The binder covers a surface of an allergen V5/Tpx-1 like protein from Staphylococcus that comprises the edge of a β-sheet, part of its face and the neighbouring helices. All structures described here are computed rather than measured, and the effect of each mutation is likewise inferred from the predicted interface.

The target sequence is: MIKYGNIYAQVYSDQQSKKVLSVRFLTKEMLADIEPYRLNSNSTSEEHNKRPVEQNPNQLISLYEVTNEMRKLKGLKPLKINSDLAHIASNNLYEATSNGSDSVEFTEDALRGQLDKNHVTYKTTAQNVGYAFNDVPTLIHSWMNSDIHRSRLLNSKYDEMGGDVMRDYYSLIFLEK

The starting design, a 67-residue minibinder, is: MRFKINLVHAMRYKNGKLEEHDFIKDPSKMGIVEADSDEDLAYKLYLKFREELKEYQELFIFVTQLD

Co-folded model of the target and the binder:
């Protein structure tokens, strides 16, 4: 951790190439509140369950915009927003925030079942799920540092996406039409 | 070592909740930064964006290391 007065800097590198991917600057107050971009939890289940369920429209906009910016940087087409996918993501996050993350099955089979139930036509589908992150850029960087999550974000076959953000839960569903 | 600045995501929080965000796209702020180490890179990016850090509480800067 590098310090410039009240500003702290964190340098993040790709685990395979060891090359720098990003630099994050934050205030001392934010450092105390911001989780690492890795997929670790600092909240207890009891503490998490006491918080009101709350969508975060600014973070959802960030989720879509940062995803498409990362795709653009890799020469990929931007994904179109699909409201049916967003609805499925919202229902999953509402269930997870209300009854705990174990109450929702985030498998590919479960996702396909939900798409079929909602009459969504697709060739292939996948999803990225995140928990215990304070902001979208940290989440996306964590996903970029995971081979599986990165392969979904940067898959050229997908045409559409839809997601949601509720408290510290994140869902992004990808669809090839 | 040369680093291309790809994305600058600036964020402001109130009461622990994201209040406002912006993607800094000013061409004079983008481009290539030369740095001899991770710490040198962080320092040069700090100098480049310290005015934005007066307004925003968090900046996330994505780069491509070119060599």
């Amino acid at each position: 951790m590098i310090k410039y007065g009240n500003i702290y800097a964190q340098v993040y590198s790709d685990q395979q190439s060891k090359k720098v991917l990003s630099v994050r600057f934050l205030t001392k107050e934010m450092l105390a509140d911001i989780e690492p971009y890795r997929l670790n939890s600092n909240s207890t289940s009891e503490e998490h369950n006491k918080r009101p369920v709350e969508q975060n429209p600014n973070q959802l906009i960030s989720l879509y915009e940062v995803t498409n910016e990362m795709r653009k940087l890799k020469g990929l087409k931007p994904l179109k927003i699909n409201s049916d996918l967003a609805h499925i993501a919202s229902n999953n996050l509402y269930e997870a925030t209300s009854n705990g993350s174990d109450s929702v099955e985030f498998t590919e089979d479960a996702l396909r079942g939900q798409l079929d139930k909602n009459h969504v036509t697709y060739k292939t589908t996948a999803q990225n799920v995140g928990y215990a992150f304070n902001d979208v850029p940290t989440l996306i960087h964590s996903w970029m540092n995971s081979d599986i999550h990165r392969s979904r974000l940067l898959n050229s076959k997908y045409d559409e996406m839809g997601g949601d953000v509720m408290r510290d839960y994140y869902s992004l569903i990808f669809l090839e039409k | 070592m040369r680093f291309k600045i790809n994305l600058v995501h600036a964020m402001r929080y109130k009461n622990g909740k994201l209040e406002e965000h912006d993607f800094i796209k000013d061409p004079s702020k983008m481009g290539i930064v030369e740095a001899d180490s991770d710490e040198d890179l962080a320092y040069k990016l700090y100098l480049k964006f310290r005015e934005e850090l007066k307004e925003y509480q968090e900046l996330f800067i994505f780069v491509t290391q070119l060599d």

The binder's fourth strand pairs with the target's edge strand through backbone hydrogen bonds to Leu21, Val23, Phe25 and Thr27. On one side of this junction, the binder's helix lies over target Ile2, Tyr4, Ile7, Val23 and Phe25. On the other, its first two strands reach target Met30, Asp135, Pro137 and the helix bearing Gln59 and Glu69. Every mutation is in the binder, and each mutant is compared with its parent, the best design up to that point.

The Lys17Val mutant's predicted binding parallels that of the parent. Lys17, on the second strand, forms a salt bridge with target Glu54, whereas valine only grazes target Asn56. The ion pair apparently contributes little, as is common where water competes for both charges. Lysine is retained.

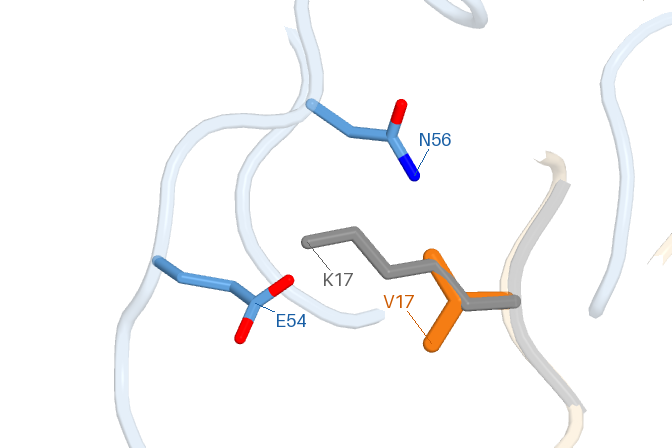
Lys17Val near target Glu54 and Asn56, with the old side chain in gray, the new one in orange and target residues in blue. Dashes in these pictures mark polar contacts in a single prediction; the discussion ignores those that don't recur across predictions.

Introducing Leu41Val and Ile61Arg together decreases the predicted affinity. Leu41, in the helix, rests on target Val20 and Val23, but the shorter valine makes no lasting contact. Arg61, on the fourth strand, preserves the backbone bond to target Val23 and the contact with Phe25, although binder Leu59 loses that ring. Either thinner packing or a charge in a nonpolar patch could be responsible, and neither mutation is kept.

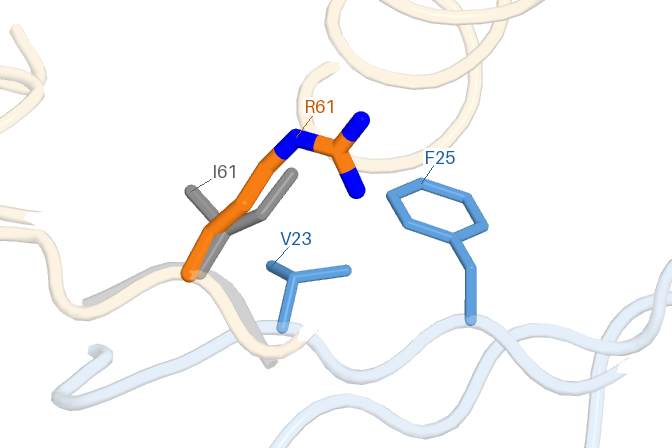
Ile61Arg with target Val23 and Phe25.

For Tyr13Phe, the computed verdict is a gain. Tyr13, on the first strand, lies against target Met30 and hydrogen-bonds to target Asp135. Phenylalanine keeps the methionine contact and gives up the bond. The ring therefore seems to be the useful part, and the hydroxyl may not repay the cost of shedding its water. This mutant becomes the parent.

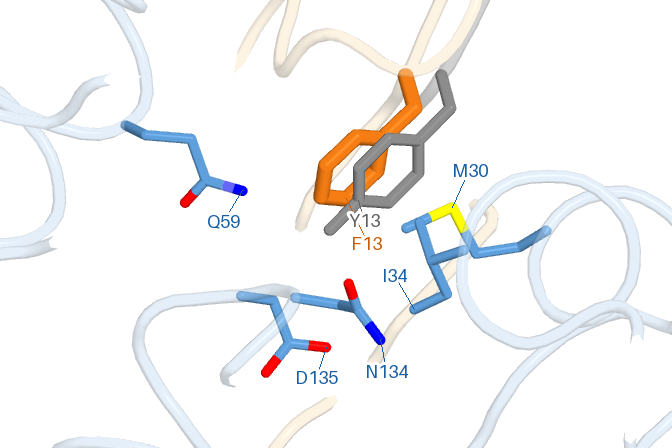
Tyr13Phe among target Met30, Ile34, Gln59, Asn134 and Asp135.

The Phe3Glu mutant is predicted to underperform the parent. Phe3, early in the first strand, covers target Val20, which glutamate scarcely reaches. The binder also shifts: Val8 replaces Asn6 against target Leu73, His9 replaces Leu7 against target Glu69, and Met11 moves from target Pro137 to Val66. A charge suits this nonpolar spot poorly and may unsettle the whole strand, so Phe3 stays.

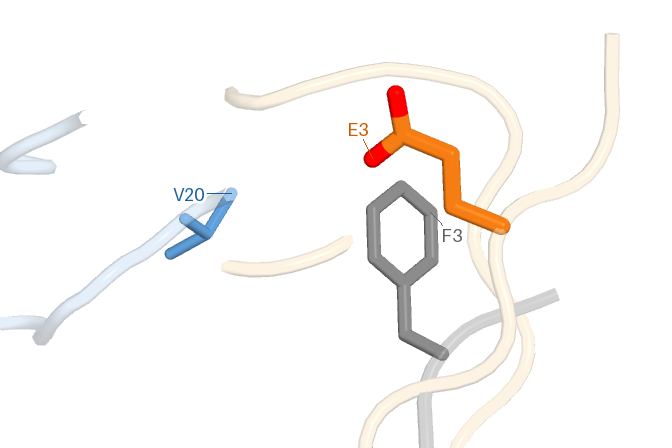
Phe3Glu beside target Val20, with the old binder laid onto the new pose.

Introducing Phe13Glu lowers the modelled affinity. Glutamate has no stable contact with the target, and binder Leu18 meets target Met30 in place of the ring. The contact between binder Met11 and target Pro137 disappears, as does the Lys17 salt bridge. A carboxylate probably fares badly both as a partner for methionine and as a neighbour of target Asp135. The mutation is discarded.

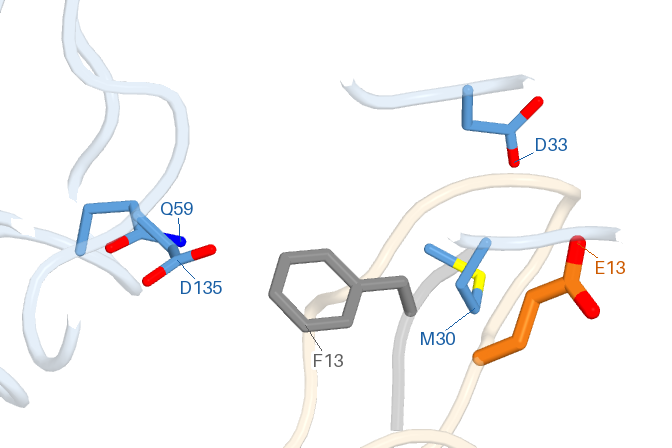
Phe13Glu with target Met30, Asp33, Gln59 and Asp135.

For Leu45Glu with Phe62Tyr, the prediction is neutral. In the helix, position 45 keeps target Phe25 but loses Val23, and on the fourth strand, position 62 keeps target Met70 but loses Ser22. Binder Val63 gains a contact with target Leu21, while Leu41 parts from target Val20. Both sites may tolerate some polarity, or the two effects may cancel. The parent is unchanged.

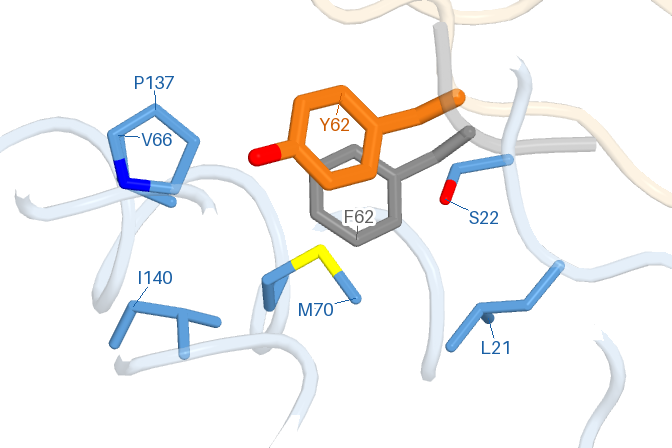
Phe62Tyr among target Leu21, Ser22, Val66, Met70, Pro137 and Ile140.

The mutant carrying Leu18Ile and Gln57Gly falls below the parent in predicted binding. Leu18, on the second strand, touches target Asn58 and Gln59 and bonds to Asn58 through its backbone, whereas isoleucine retains only Gln59. Gly57 still pairs with target Thr27 but has no side chain to lay against Met30. The lost contacts, or glycine's flexibility in a strand, could account for the decline, and both mutations are dropped.

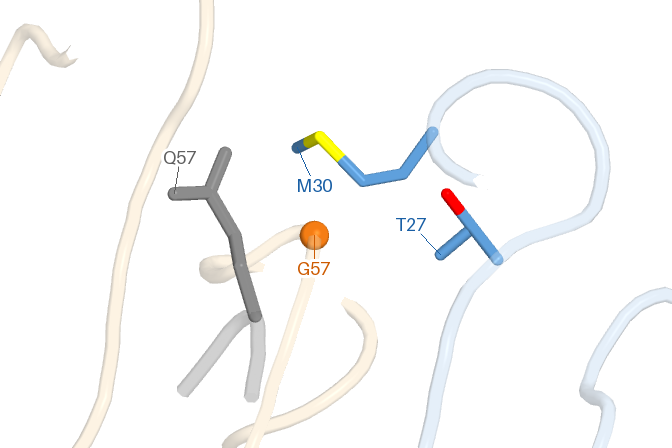
Gln57Gly with target Thr27 and Met30.

Introducing Gln57Asn and Glu58Gln into the fourth strand increases the predicted affinity. Asn57 maintains the backbone bond to target Thr27 and now rests on that residue instead of Met30. Glu58 forms a salt bridge with target Arg24 but also sits near the like charge of Asp135, while glutamine hydrogen-bonds to both. Relief of that repulsion is a plausible explanation, although the mutations are not tested separately. Both pass into the new parent.

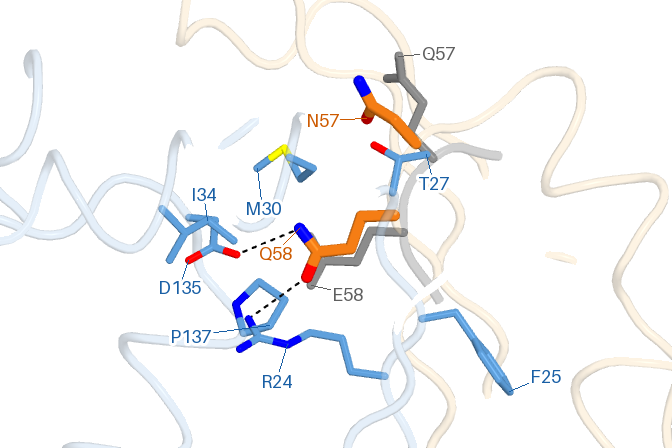
Gln57Asn and Glu58Gln near target Arg24, Thr27, Met30 and Asp135.

The computed verdict on Gln58Phe is neutral. The ring forfeits the hydrogen bonds to target Arg24 and Asp135 but lies against both residues, as well as Leu26 and Met30. Broader packing seems to make up for the polar contacts, consistent with a site that accepts quite different uncharged side chains. Glutamine remains.

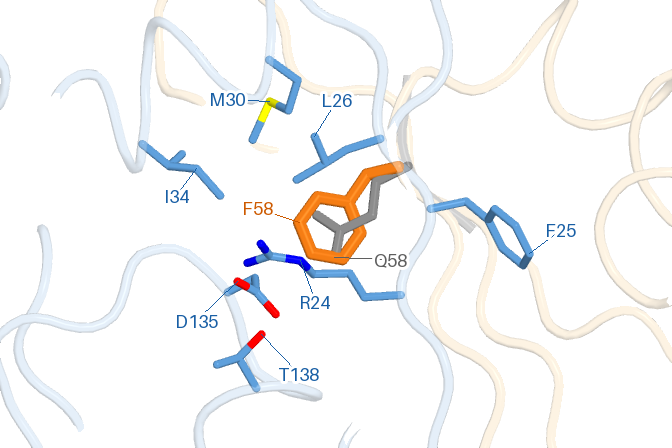
Gln58Phe with target Arg24, Leu26, Met30 and Asp135.

The Phe13Asp mutant underperforms the parent in predicted binding. In this parent, the ring touches target Met30, Gln59 and Asp135, of which aspartate keeps only Met30. Binder Met11 again leaves target Pro137, and Leu18 loses its backbone bond to target Asn58. As with glutamate, the likely fault is that an acid replaces a broad nonpolar surface close to another acid. Phe13 is kept.

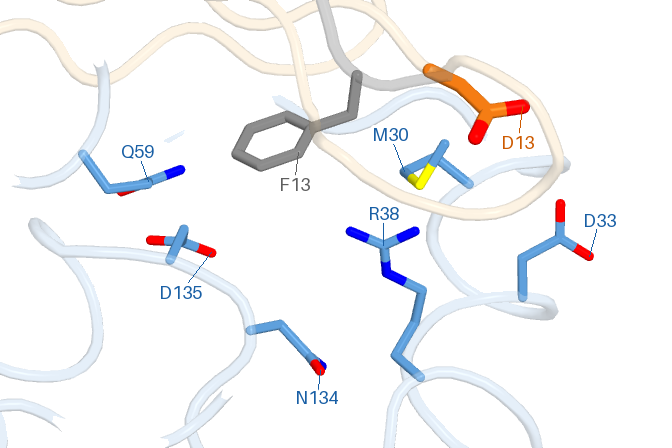
Phe13Asp among target Met30, Asp33, Gln59 and Asp135.

Introducing Ala42Val raises the predicted affinity. Ala42 points from the helix toward a hydrophobic patch on the target's sheet but makes only glancing contact. Valine's two additional methyl groups bring it firmly against target Ile2, Tyr4, Val23 and Phe25, presumably filling a gap. Hydrogen bonds also appear farther away, from binder Asn6, Gly16 and His21 to target Glu69, Asp33 and Asn58, respectively. The mutant is adopted as the parent.

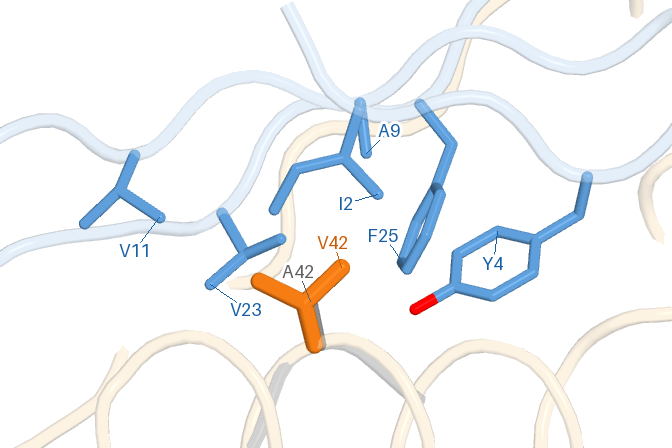
Ala42Val facing target Ile2, Tyr4, Ala9, Val11, Val23 and Phe25.

For Val42Leu with Leu59Phe, the model registers neither gain nor loss. Leucine extends the packing to target Ala9, Gln10 and Val11, and Phe59 adds a side-chain contact to its backbone bond with target Phe25. However, the hydrogen bonds from binder Gly16 and His21 are lost. Once the gap is filled, further bulk seems to offer no net benefit, and the pair is not carried forward.

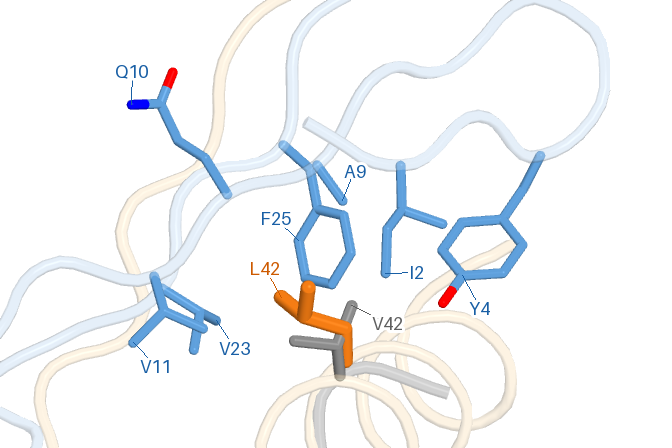
Val42Leu with target Ile2, Tyr4, Ala9, Gln10, Val11, Val23 and Phe25.

The Lys14Ile mutant is expected to bind less well than the parent. Lys14, at the end of the first strand, only brushes target Asp33, and isoleucine makes no persistent contact. The direct contacts explain little here. Lysine may offer a loose electrostatic attraction or support the adjoining turn, where binder Gly16 loses its bond to target Asp33 in the mutant. Lys14 stays.

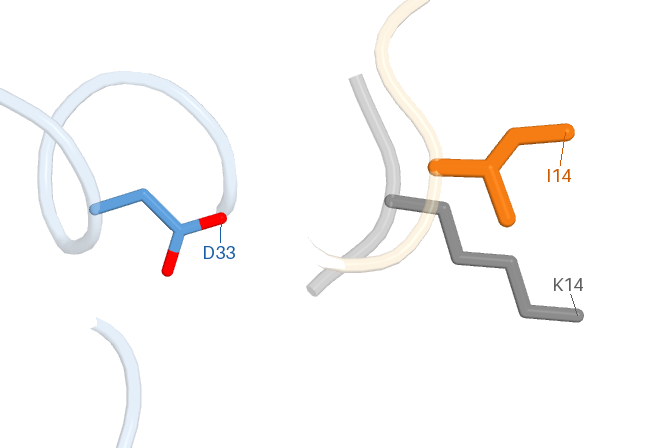
Lys14Ile beside target Asp33.

Introducing Phe3Trp leaves the predicted affinity essentially unchanged. Tryptophan makes only marginal contact with target Val20, which binder Asp38 now meets, and binder Gln65 loses its hydrogen bond to that residue's backbone. Glutamate also gives up this packing yet fares worse, so an uncharged aromatic side chain may matter more than the contact itself. The parent keeps phenylalanine.

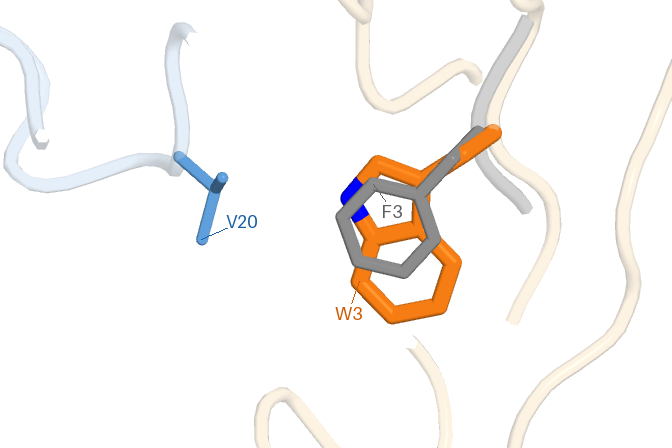
Phe3Trp beside target Val20.

Glu19Trp is judged neutral in predicted binding. Glu19, on the second strand, lies at the limit of contact with target Asn58, and the mutant bonds to that residue through its backbone. The large indole finds no packing partner on the target, which suggests that this side chain has little part in the interface. The mutation is set aside.

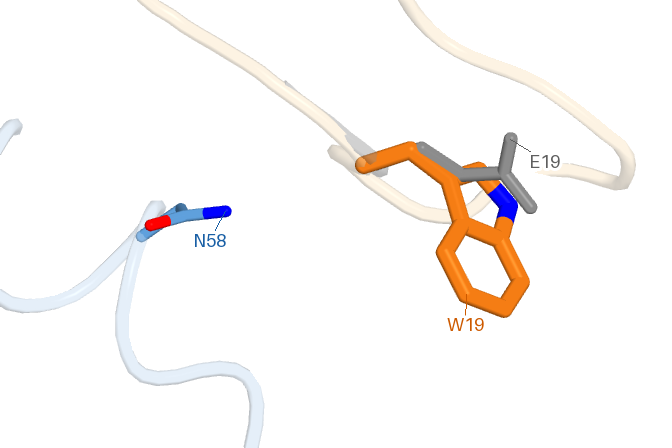
Glu19Trp near target Asn58.

The Leu53Tyr mutant's modelled binding matches the parent's. Both side chains reach from the helix to target Ile7 and Phe25, and the hydroxyl acquires no partner, while binder Tyr43 loses its backbone bond to target Tyr4. Either an aliphatic or an aromatic group apparently covers this patch adequately. Leucine is retained.

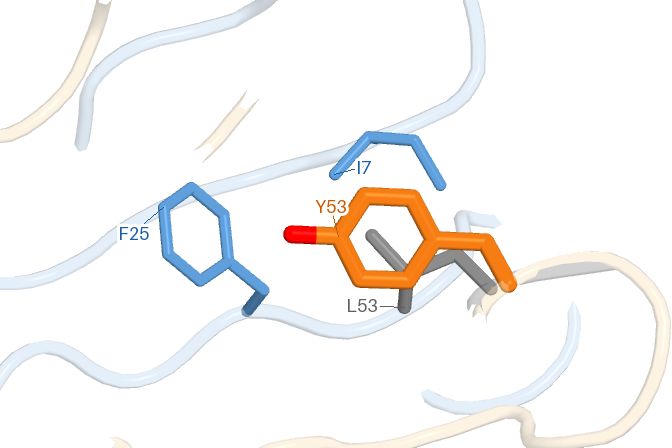
Leu53Tyr with target Ile7 and Phe25.

Introducing Ile61Tyr has no appreciable effect on the predicted affinity. Tyrosine preserves the backbone bond to target Val23 and the contact with Phe25, and adds packing on Val23. Elsewhere, binder Asn6 and Gly16 lose their hydrogen bonds. The position evidently has room for a ring in the model but draws no net advantage from it, so isoleucine remains.

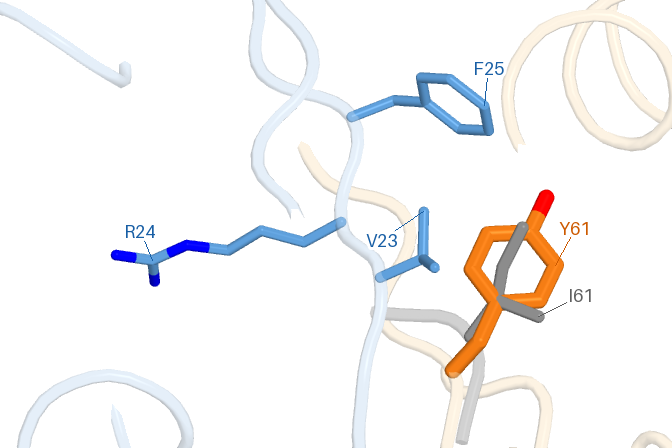
Ile61Tyr with target Val23, Arg24 and Phe25.

For Phe13Leu with Phe23His, the computed verdict is a large loss. Leucine still touches target Met30 but exchanges Asp135 for Glu29. On the second strand, Phe23 lies against Ile61 and Glu65 of the target's helix, whereas histidine offers only a hydrogen bond to Glu65. Binder Met11 also leaves target Pro137, as it does with either acid at position 13. Removing two phenyl rings probably loosens this side of the interface, although their separate shares are unknown. Neither mutation is kept.

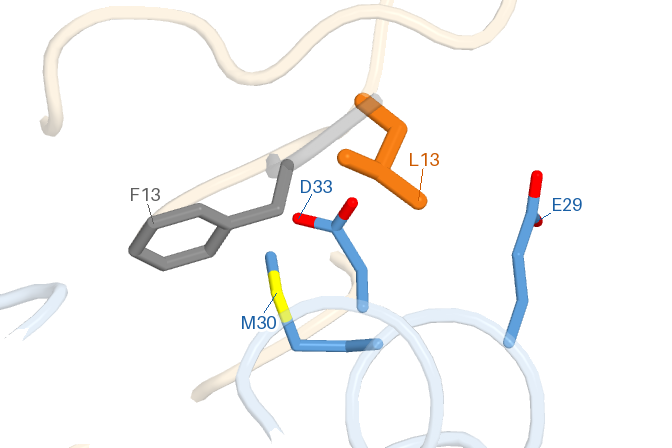
Phe13Leu near target Glu29, Met30 and Asp33, with the old binder laid onto the new pose.

The best design overall carries Tyr13Phe, Ala42Val, Gln57Asn and Glu58Gln. Its interface is modelled with confidence, and its predicted binding is far better than that of the starting design.

Its sequence is: MRFKINLVHAMRFKNGKLEEHDFIKDPSKMGIVEADSDEDLVYKLYLKFREELKEYNQLFIFVTQLD

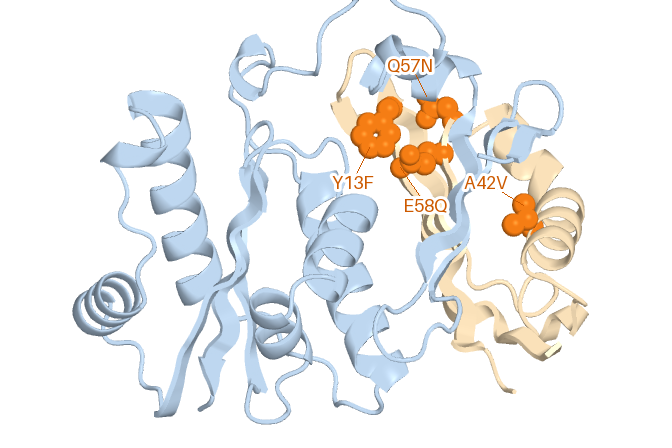
The final complex, with the target in pale blue, the binder in pale orange and the side chains that differ from the start as orange spheres.

The predictions favor a binder that extends the target's sheet, pairing through the backbone at positions 57, 59, 61 and 63, with hydrophobic side chains on both sides of the junction. Over target Ile2, Tyr4, Val23 and Phe25, position 42 does better with valine than with alanine, and is flanked by binder Leu41, Tyr43, Leu45, Tyr46 and Leu53. On the opposite side, phenylalanine is the preferred residue at position 13, against target Met30, while binder Phe23, Phe60 and Phe62 pack on the target's helices. Between target Arg24 and Asp135, position 58 appears best left uncharged, as glutamine or phenylalanine, alongside Asn57.

The models argue against acids at binder positions 3 and 13 and against exchanging Lys14 for isoleucine. They also disfavor three paired changes: shortening Leu41 while placing a charge at 61, branching the β-carbon of residue 18 while removing the side chain at 57 and, above all, replacing both Phe13 and Phe23. Larger rings at positions 3, 19, 53 and 61 bring no predicted benefit, so added bulk is favored chiefly where it fills a hydrophobic gap.